# Side-chain preferences of a minibinder against Csn2

The site on the type II-A CRISPR-associated protein Csn2 from Peptostreptococcus posed a mixed chemical problem. Leucines, isoleucines and tyrosines lay among charged residues and accessible backbone groups, so a binder had to cover nonpolar surface while leaving polar atoms with partners or water. Every structure and binding outcome here came from a computed prediction, not a measurement.

Target sequence: MVNTEWERAIEFEESKISTVVIEDAKYFRYVVKEFINQNNGWEGKFILSDSNKEIDIGKKVMILSDIFDLNSSIKRANSKLIQYLKIISLDYFEETQAIVSKLEMYLDEIVQEVSLPICRSEGIKIEEIFKASDIHVDMGNDIIENIINTVDICTSLLDTKLFVLINIHNILSKEEREYFIKSIVAKKCNVLVFESEIPRYTAIDSGFEKLYIIDNELCEL

Starting 94-residue minibinder: GIEQMEEVFDALKAFNYEEILAYVAELDKVPGLTVVRNRLKDNVHKVAVADDDGNKVLLQIETEDGVAEVEIFLLDPDGNFLRFAPKTVPAPLN

Predicted complex (target, then binder):
């Protein structure tokens, strides 16, 4: 990945996390905001490529900006999940038609009980029932498991090529970091982390990191 | 070269607090090395030394209550960790 303001390219390896440290707070906010804007479809200074082929940052990058509540980050993945379940339901066409027919008959009976001039539209779609059932990515109280489930779903349904985290080192224990790193390495996915300071590493987790530093004076180290 | 940077790393790993400070002060005089950062702010001292090949030794020292927490990094030009050594050493009370 290249930024036009930087001399060094950020390289991704499947067995490593690439960490960009930006020690100046004002520049950190500027860089992270520019990256988020590009992920939202704006023009910007980041260029992501694989083998000289440009990758769309808006479509192929997932920013996990709030790891305490990933629901907003995965909204597009949940929509794709519903479409995928609709495709699966085609193998159950007769059962699906029987359920929809029963539901429409029930609704007709309820509407008929009302002494008001009301009606319903016909043609209930099975995907509307899937949405009403709140079928979504499995999220619990374990932050690391939630990230792992998000990585699995976004990779499978959105073809996500890069996952981005922001200031995660201060909120993970040593055991949680080791678990996170092992899980990410096993999935062979690309991960970028933005940090405001060089993380405190152990001798073990340093083997799974690539470190790129822009210091307080905006110098690349 | 990388052998010189390994010697810088090993020296910093072996040294006490005062020896580290004295050694860092002399690194600008070593041919083929450039001290690209030497900054003390509050209780945190940050040093970066580069060779002509782009290898780096990073040194971070945090002092509190007569103790220095020291982290020493040797990075290749691509940001890979070649060596890493955390340690704790005595420091003057100030």
């Amino acid at each position: 990945m290249v930024n036009t303001e930087w001399e060094r390219a950020i390289e991704f390896e499947e067995s490593k996390i690439s960490t960009v440290v930006i020690e100046d707070a004002k520049y950190f906010r500027y860089v992270v905001k520019e990256f988020i804007n590009q992920n939202n479809g704006w023009e910007g200074k980041f260029i992501l490529s694989d083998s000289n082929k440009e990758i769309d940052i808006g479509k192929k990058v997932m920013i996990l900006s709030d790891i305490f509540d990933l629901n907003s980050s995965i909204k597009r993945a949940n929509s794709k999940l519903i479409q995928y379940l609709k495709i699966i339901s085609l193998d159950y066409f007769e059962e699906t038609q029987a359920i929809v027919s029963k539901l429409e008959m029930y609704l007709d009976e309820i509407v008929q009980e009302v002494s008001l001039p009301i009606c319903r539209s016909e043609g209930i779609k099975i995907e509307e029932i899937f949405k009403a059932s709140d079928i979504h990515v499995d999220m619990g109280n374990d932050i690391i498991e939630n990230i792992i489930n998000t990585v699995d779903i976004c990779t499978s349904l959105l073809d996500t090529k890069l996952f981005v985290l922001i200031n995660i080192h201060n909120i993970l224990s040593k055991e949680e970091r080791e678990y996170f790193i092992k899980s990410i390495v096993a999935k062979k996915c690309n991960v970028l982390v933005f940090e405001s300071e060089i993380p405190r590493y152990t001798a073990i987790d340093s083997g799974f990191e690539k470190l790129y530093i822009i210091d307080n004076e905006l110098c690349e180290l | 070269g990388i052998e010189q940077m390994e010697e810088v790393f090993d020296a910093l790993k072996a040294f006490n607090y005062e020896e580290i400070l004295a050694y860092v002060a002399e690194l600008d005089k070593v041919p083929g090395l450039t001290v690209v950062r030497n900054r003390l702010k509050d209780n945190v001292h940050k040093v970066a030394v580069a060779d002509d090949d782009g290898n780096k030794v990073l040194l971070q020292i945090e002092t509190e209550d007569g103790v220095a927490e020291v982290e020493i990094f040797l990075l290749d030009p691509d940001g890979n960790f070649l060596r890493f050594a955390p340690k704790t050493v005595p420091a003057p009370l100030n």

Each design was made from, and compared with, the best design so far. Mutated positions always refer to the binder.

## The strand surface

The first design changed R to I at position 39, where the arginine had hydrogen-bonded to and rested against target N216. Predicted binding was essentially unchanged, and arginine stayed. The isoleucine found no lasting partner, which suggested that the arginine's contacts brought little net benefit.

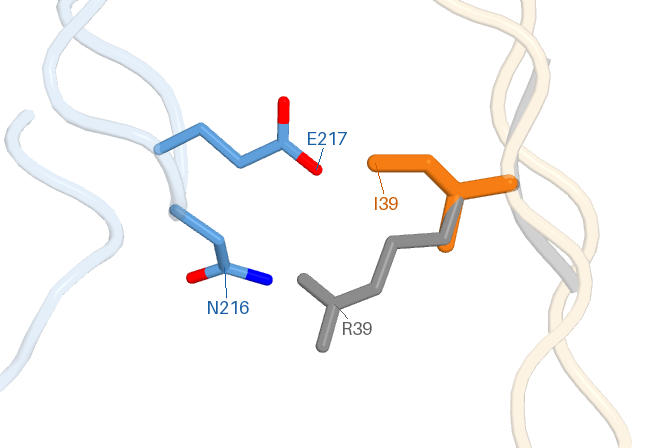
R to I at position 39 near target N216 and E217, with the old side chain gray, the new one orange and target residues blue. Only one of the repeated predictions is pictured each time, with dashes for its possible hydrogen bonds; some don't hold up in repeat predictions, and the text doesn't count them.

K to I at position 56 replaced a lysine that lay against target L221, close to the like charge of target R8. The mutation was predicted to weaken binding greatly and was dropped. The binder could no longer be placed reliably, so any benefit from removing the repulsion was apparently outweighed, perhaps by the poor fit of a branched side chain.

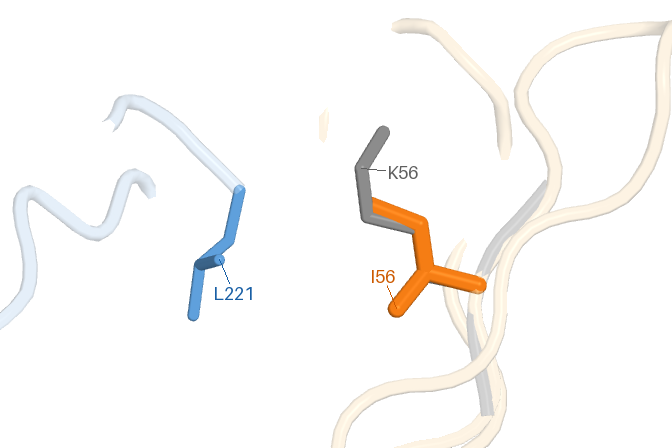
K to I at position 56, overlaid on the earlier pose beside target L221.

F to Y at position 84 added a hydroxyl to a ring nestled against target Y201, T202, A203 and S206. Predicted binding fell sharply, and phenylalanine was retained. No dependable complex emerged; this target loop may have offered the hydroxyl neither room nor a partner.

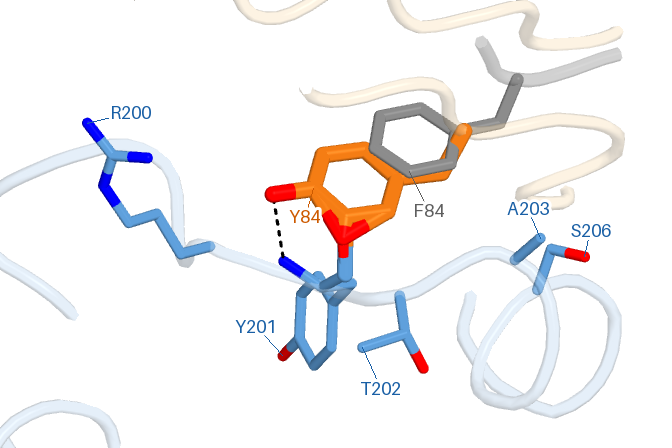
F to Y at position 84 with target R200, Y201, T202, A203 and S206.

V to W at position 36 enlarged a residue that had only grazed target L221. It was predicted to weaken binding severely and was discarded. The binding arrangement became uncertain, possibly because the indole crowded the interface or the binder's own fold.

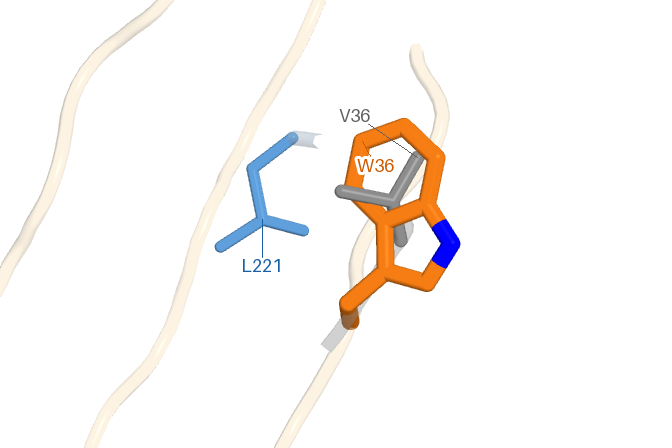
V to W at position 36, overlaid on the earlier pose near target L221.

## The binder loop at positions 80 and 81

F to A at position 81 removed a ring that had contacted target Y201, S206, E209 and L211. A large loss of predicted binding ruled the design out. There was no trustworthy pose to inspect, but a methyl group was probably too small to cover this patch.

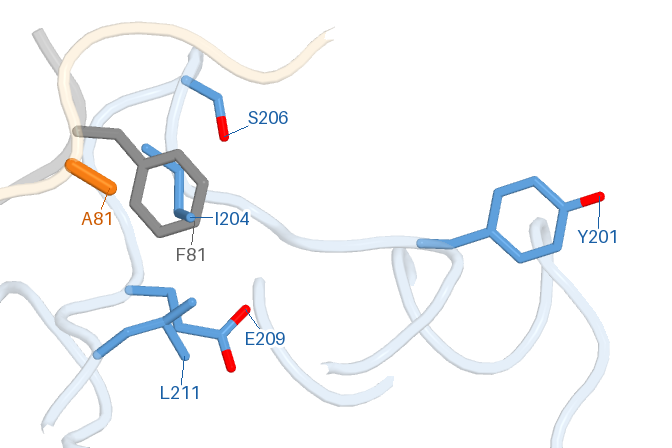
F to A at position 81 among target Y201, I204, S206, E209 and L211.

F to I at position 81 exchanged the same ring, on the same patch, for a branched aliphatic group. This was predicted to strengthen binding and became the best design so far. Isoleucine kept the packing on target Y201, S206 and L211, though not E209, while binder Q60 lost contact with target I198. The patch seemed to need nonpolar bulk without requiring a ring, although the contacts did not explain the gain.

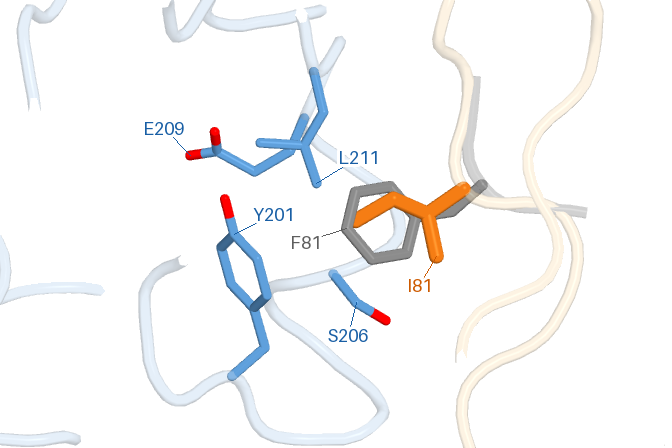
F to I at position 81 among target Y201, S206, E209 and L211.

With binder I81 in place, N to Y at position 80 replaced an amide that hydrogen-bonded to target K16. Binding was predicted to be far weaker, so asparagine remained. The complex was poorly defined, and the ring may have been too large for this polar spot.

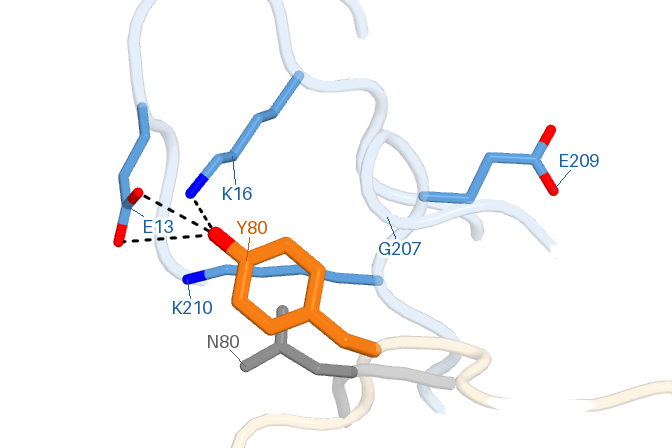
N to Y at position 80 near target E13, K16, G207, E209 and K210.

N to Q at position 80 moved the amide that had met target K16 outward by one carbon. The mutation was predicted to weaken binding and was set aside. Glutamine leaned on target K16 without the hydrogen bond, suggesting that reach mattered as well as polarity.

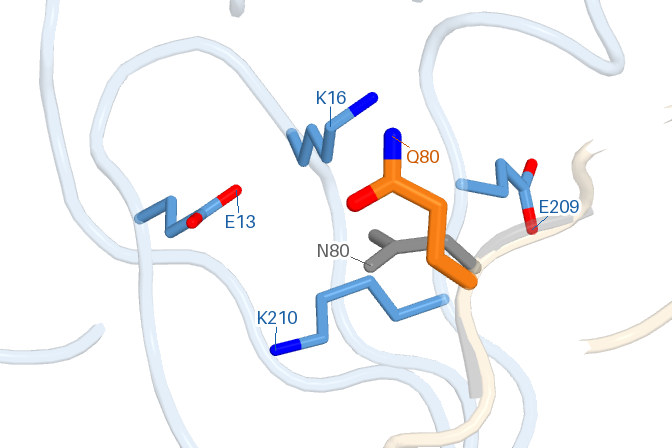
N to Q at position 80 near target E13, K16, E209 and K210.

## Charged and polar contacts

One design combined R to W at position 37, K to Q at position 46 and N to T at position 80. Both basic residues had formed salt bridges with target E23, the arginine had also touched target L221, and the asparagine had bonded to target K16. Together the mutations weakened predicted binding, and none was kept.

Tryptophan lay against target I213, D215 and L221, glutamine hydrogen-bonded to target E23, and threonine preserved the bond to target K16 while touching target G207. Among other shifts, binder R39 gained a salt bridge to target D215. Losing both bridges to target E23 was a plausible cost, but no mutation was tested alone.

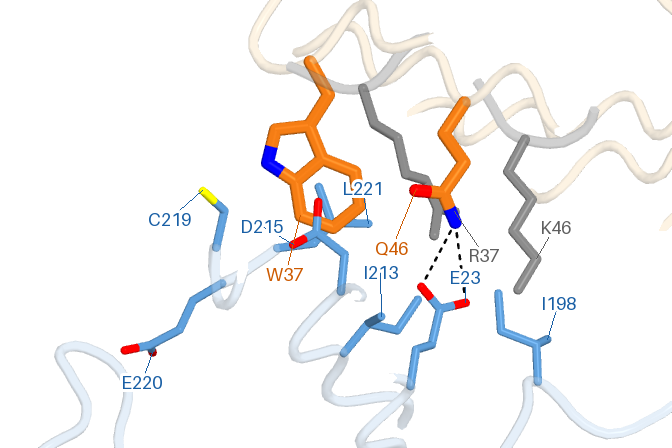
R to W at position 37 and K to Q at position 46, with target residues including E23, I213, D215 and L221.

R to Q at position 39 substituted a neutral amide for the arginine bonded to target N216. Predicted binding strengthened, and the mutation was carried forward. Glutamine kept that hydrogen bond, and binder N80 regained an earlier contact with target K210. Since isoleucine had also removed the charge without benefit, the advantage probably lay in making the bond with a shorter, neutral side chain.

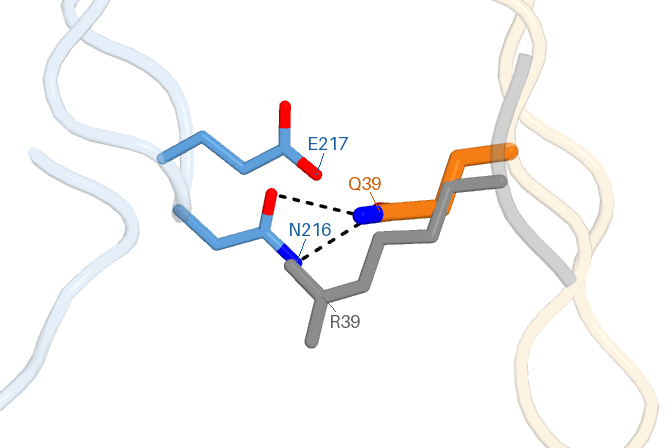
R to Q at position 39 beside target N216 and E217.

E to Y at position 71 altered a glutamate in only marginal contact with target R200 and Y201. The design was predicted to bind more weakly and was not adopted. Tyrosine settled against target R200, and binder F73 reached target L211. These added contacts did not account for the decline, though losing a negative charge near the arginine may have contributed.

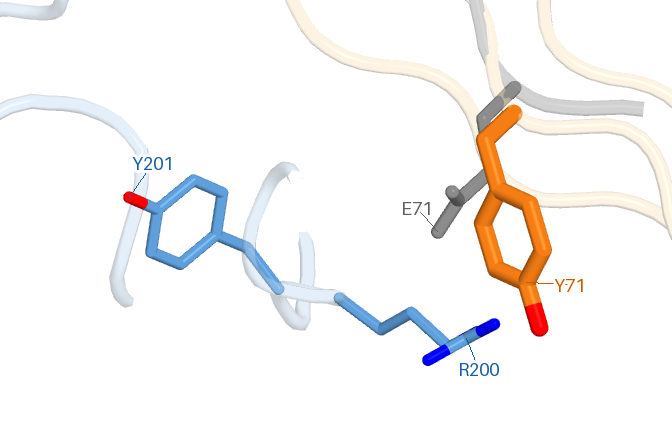
E to Y at position 71 beside target R200 and Y201.

## The target strand around L211 and its surroundings

G to N at position 79 added a side chain where glycine had made a backbone-to-backbone hydrogen bond with target L211. It was predicted to weaken binding, and glycine stayed. Asparagine preserved that bond, added another to the same backbone and touched target Y212. Binder D78 switched its backbone bond from target Y212 to K210, to which binder N80 also bonded. The contacts offered no clear reason for the loss.

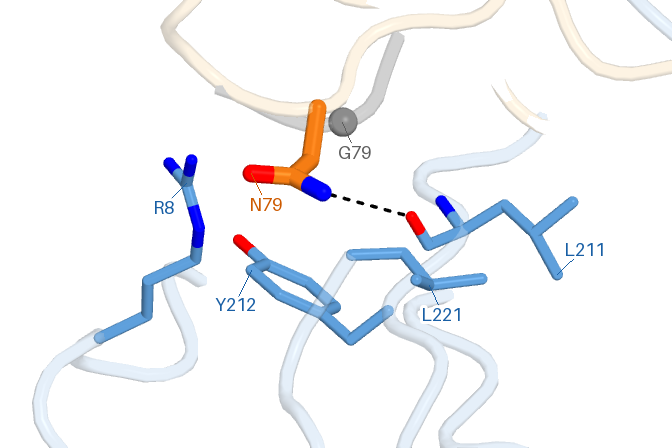
G to N at position 79 with target R8, L211, Y212 and L221.

G to Y at position 79 placed a ring on that same glycine opposite target L211. Predicted binding held about level, leaving the best design so far unchanged. Tyrosine retained the backbone bond, hydrogen-bonded to target R8 and covered target R8, L211 and Y212. Losses nearby may have offset these gains, including the bonds from binder P77 to target R8 and from binder N80 to target K16.

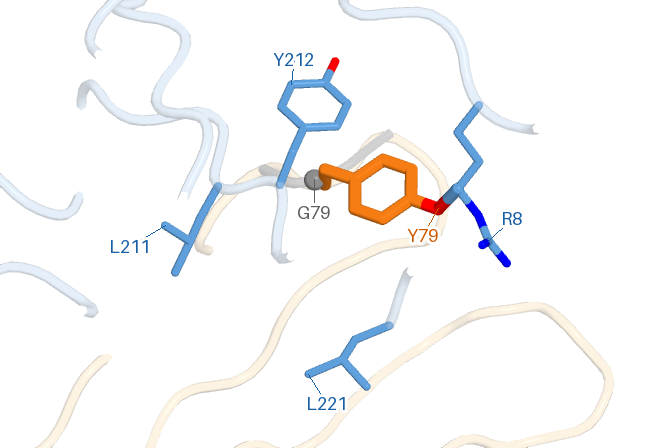
G to Y at position 79 with target R8, L211, Y212 and L221.

Another design joined V to L at position 36, E to Y at position 71 and G to Q at position 79. The valine had brushed target L221, the glutamate had skirted target R200 and Y201, and the glycine had paired with the target L211 backbone. The combination was predicted to strengthen binding, and all three mutations were carried forward.

Leucine still scarcely reached target L221, and tyrosine again rested on target R200. Glutamine kept the backbone pairing, lay against target R8 and Y212, and hydrogen-bonded to the backbones of target L211 and L221. Binder Q60 returned to target I198, while binder P77 and D78 lost backbone bonds to target R8 and Y212. Because the tyrosine alone had been unfavorable, one or both of its companions probably helped. The contacts pointed toward glutamine, but its effect was not isolated.

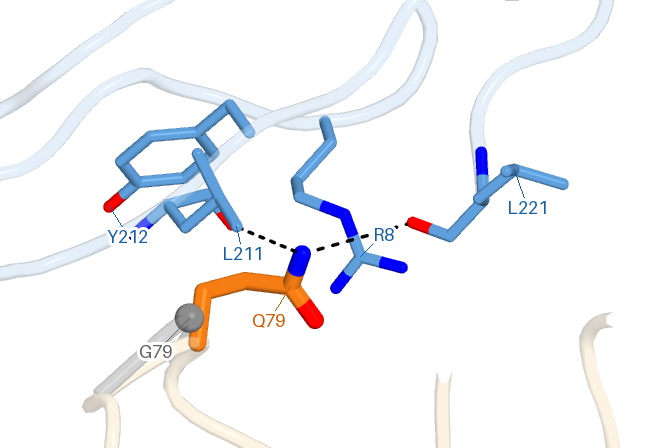
G to Q at position 79 with target R8, L211, Y212 and L221.

I to K at position 81 put a charge where isoleucine now packed against target E209 and L211 and shared a backbone bond with the former. Predicted binding dropped steeply, and isoleucine was retained. No reliable pose remained. Despite the nearby glutamate, partly burying an ammonium group against leucine was probably costly.

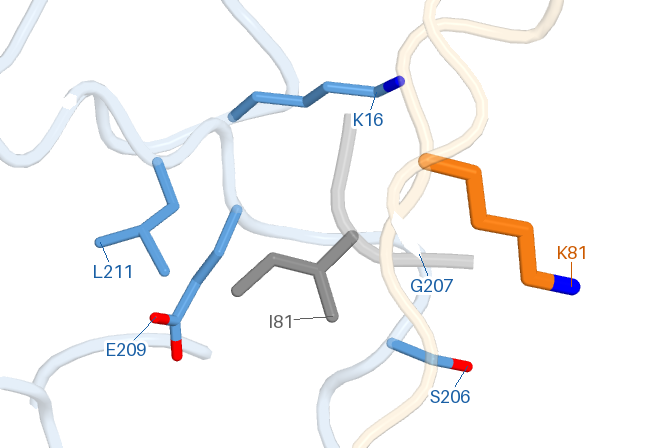
I to K at position 81, overlaid on the earlier pose near target K16, S206, G207, E209 and L211.

L to F at position 58, Y to F at position 71 and L to V at position 75 were made together. The old residues had respectively contacted target I213, contacted target R200 and grazed target L211. The set made no appreciable difference to predicted binding and was not kept. Binder F58 spanned target L211, I213 and L221, binder F71 met target I198 and R200, and the valine remained peripheral. Binder Q79 lost its bond to the target L221 backbone, which may have cancelled the extra packing.

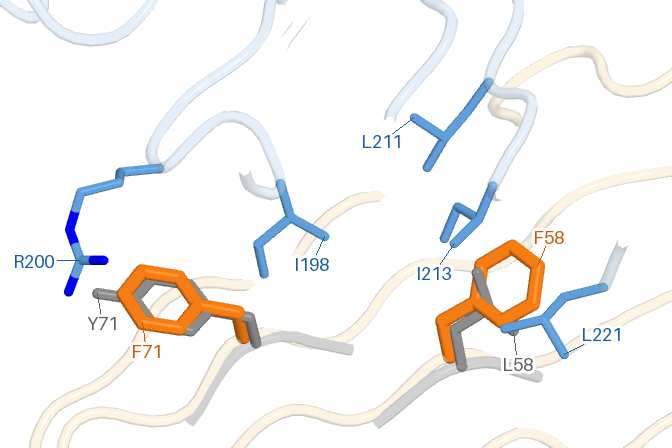
L to F at position 58 and Y to F at position 71 with target I198, R200, L211, I213 and L221.

## The whole interface

The best design overall carried L36, Q39, Y71, Q79 and I81. It had a confidently modelled interface and was predicted to bind far more strongly than the starting design.

Its sequence: GIEQMEEVFDALKAFNYEEILAYVAELDKVPGLTVLRNQLKDNVHKVAVADDDGNKVLLQIETEDGVAEVYIFLLDPDQNILRFAPKTVPAPLN

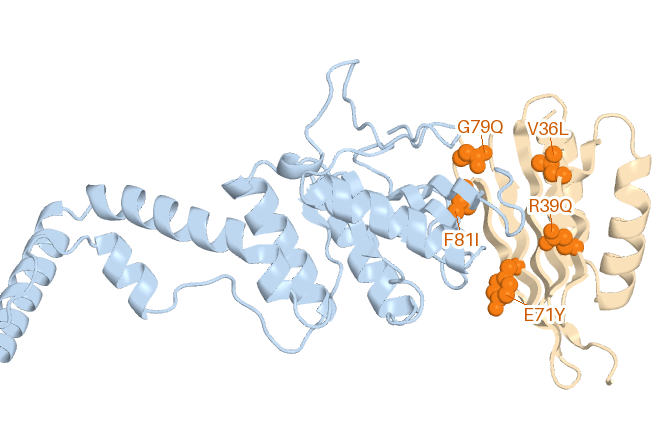
The final complex, with the target pale blue, the binder pale orange and side chains that differ from the start as orange spheres.

The predictions favored a binder loop paired with the backbone of target E209 and L211, supported by closely fitted nonpolar groups. Position 81 did best with isoleucine, ahead of phenylalanine, while alanine and lysine fared very poorly. Position 84 favored phenylalanine over tyrosine against target T202 and A203. Binder A48, L58 and F73 covered the nonpolar surface formed by target L221, I213, L211 and I198.

Among polar groups, the predictions favored amides of suitable reach: glutamine at position 39 for target N216, asparagine at position 80 for target K16 and, alongside binder L36 and Y71, glutamine at position 79. They also supported keeping lysine at position 56 and, less certainly, positive charges at positions 37 and 46 opposite target E23. They argued against large rings at positions 36 and 80, and extra contacts alone were an unreliable guide to stronger predicted binding.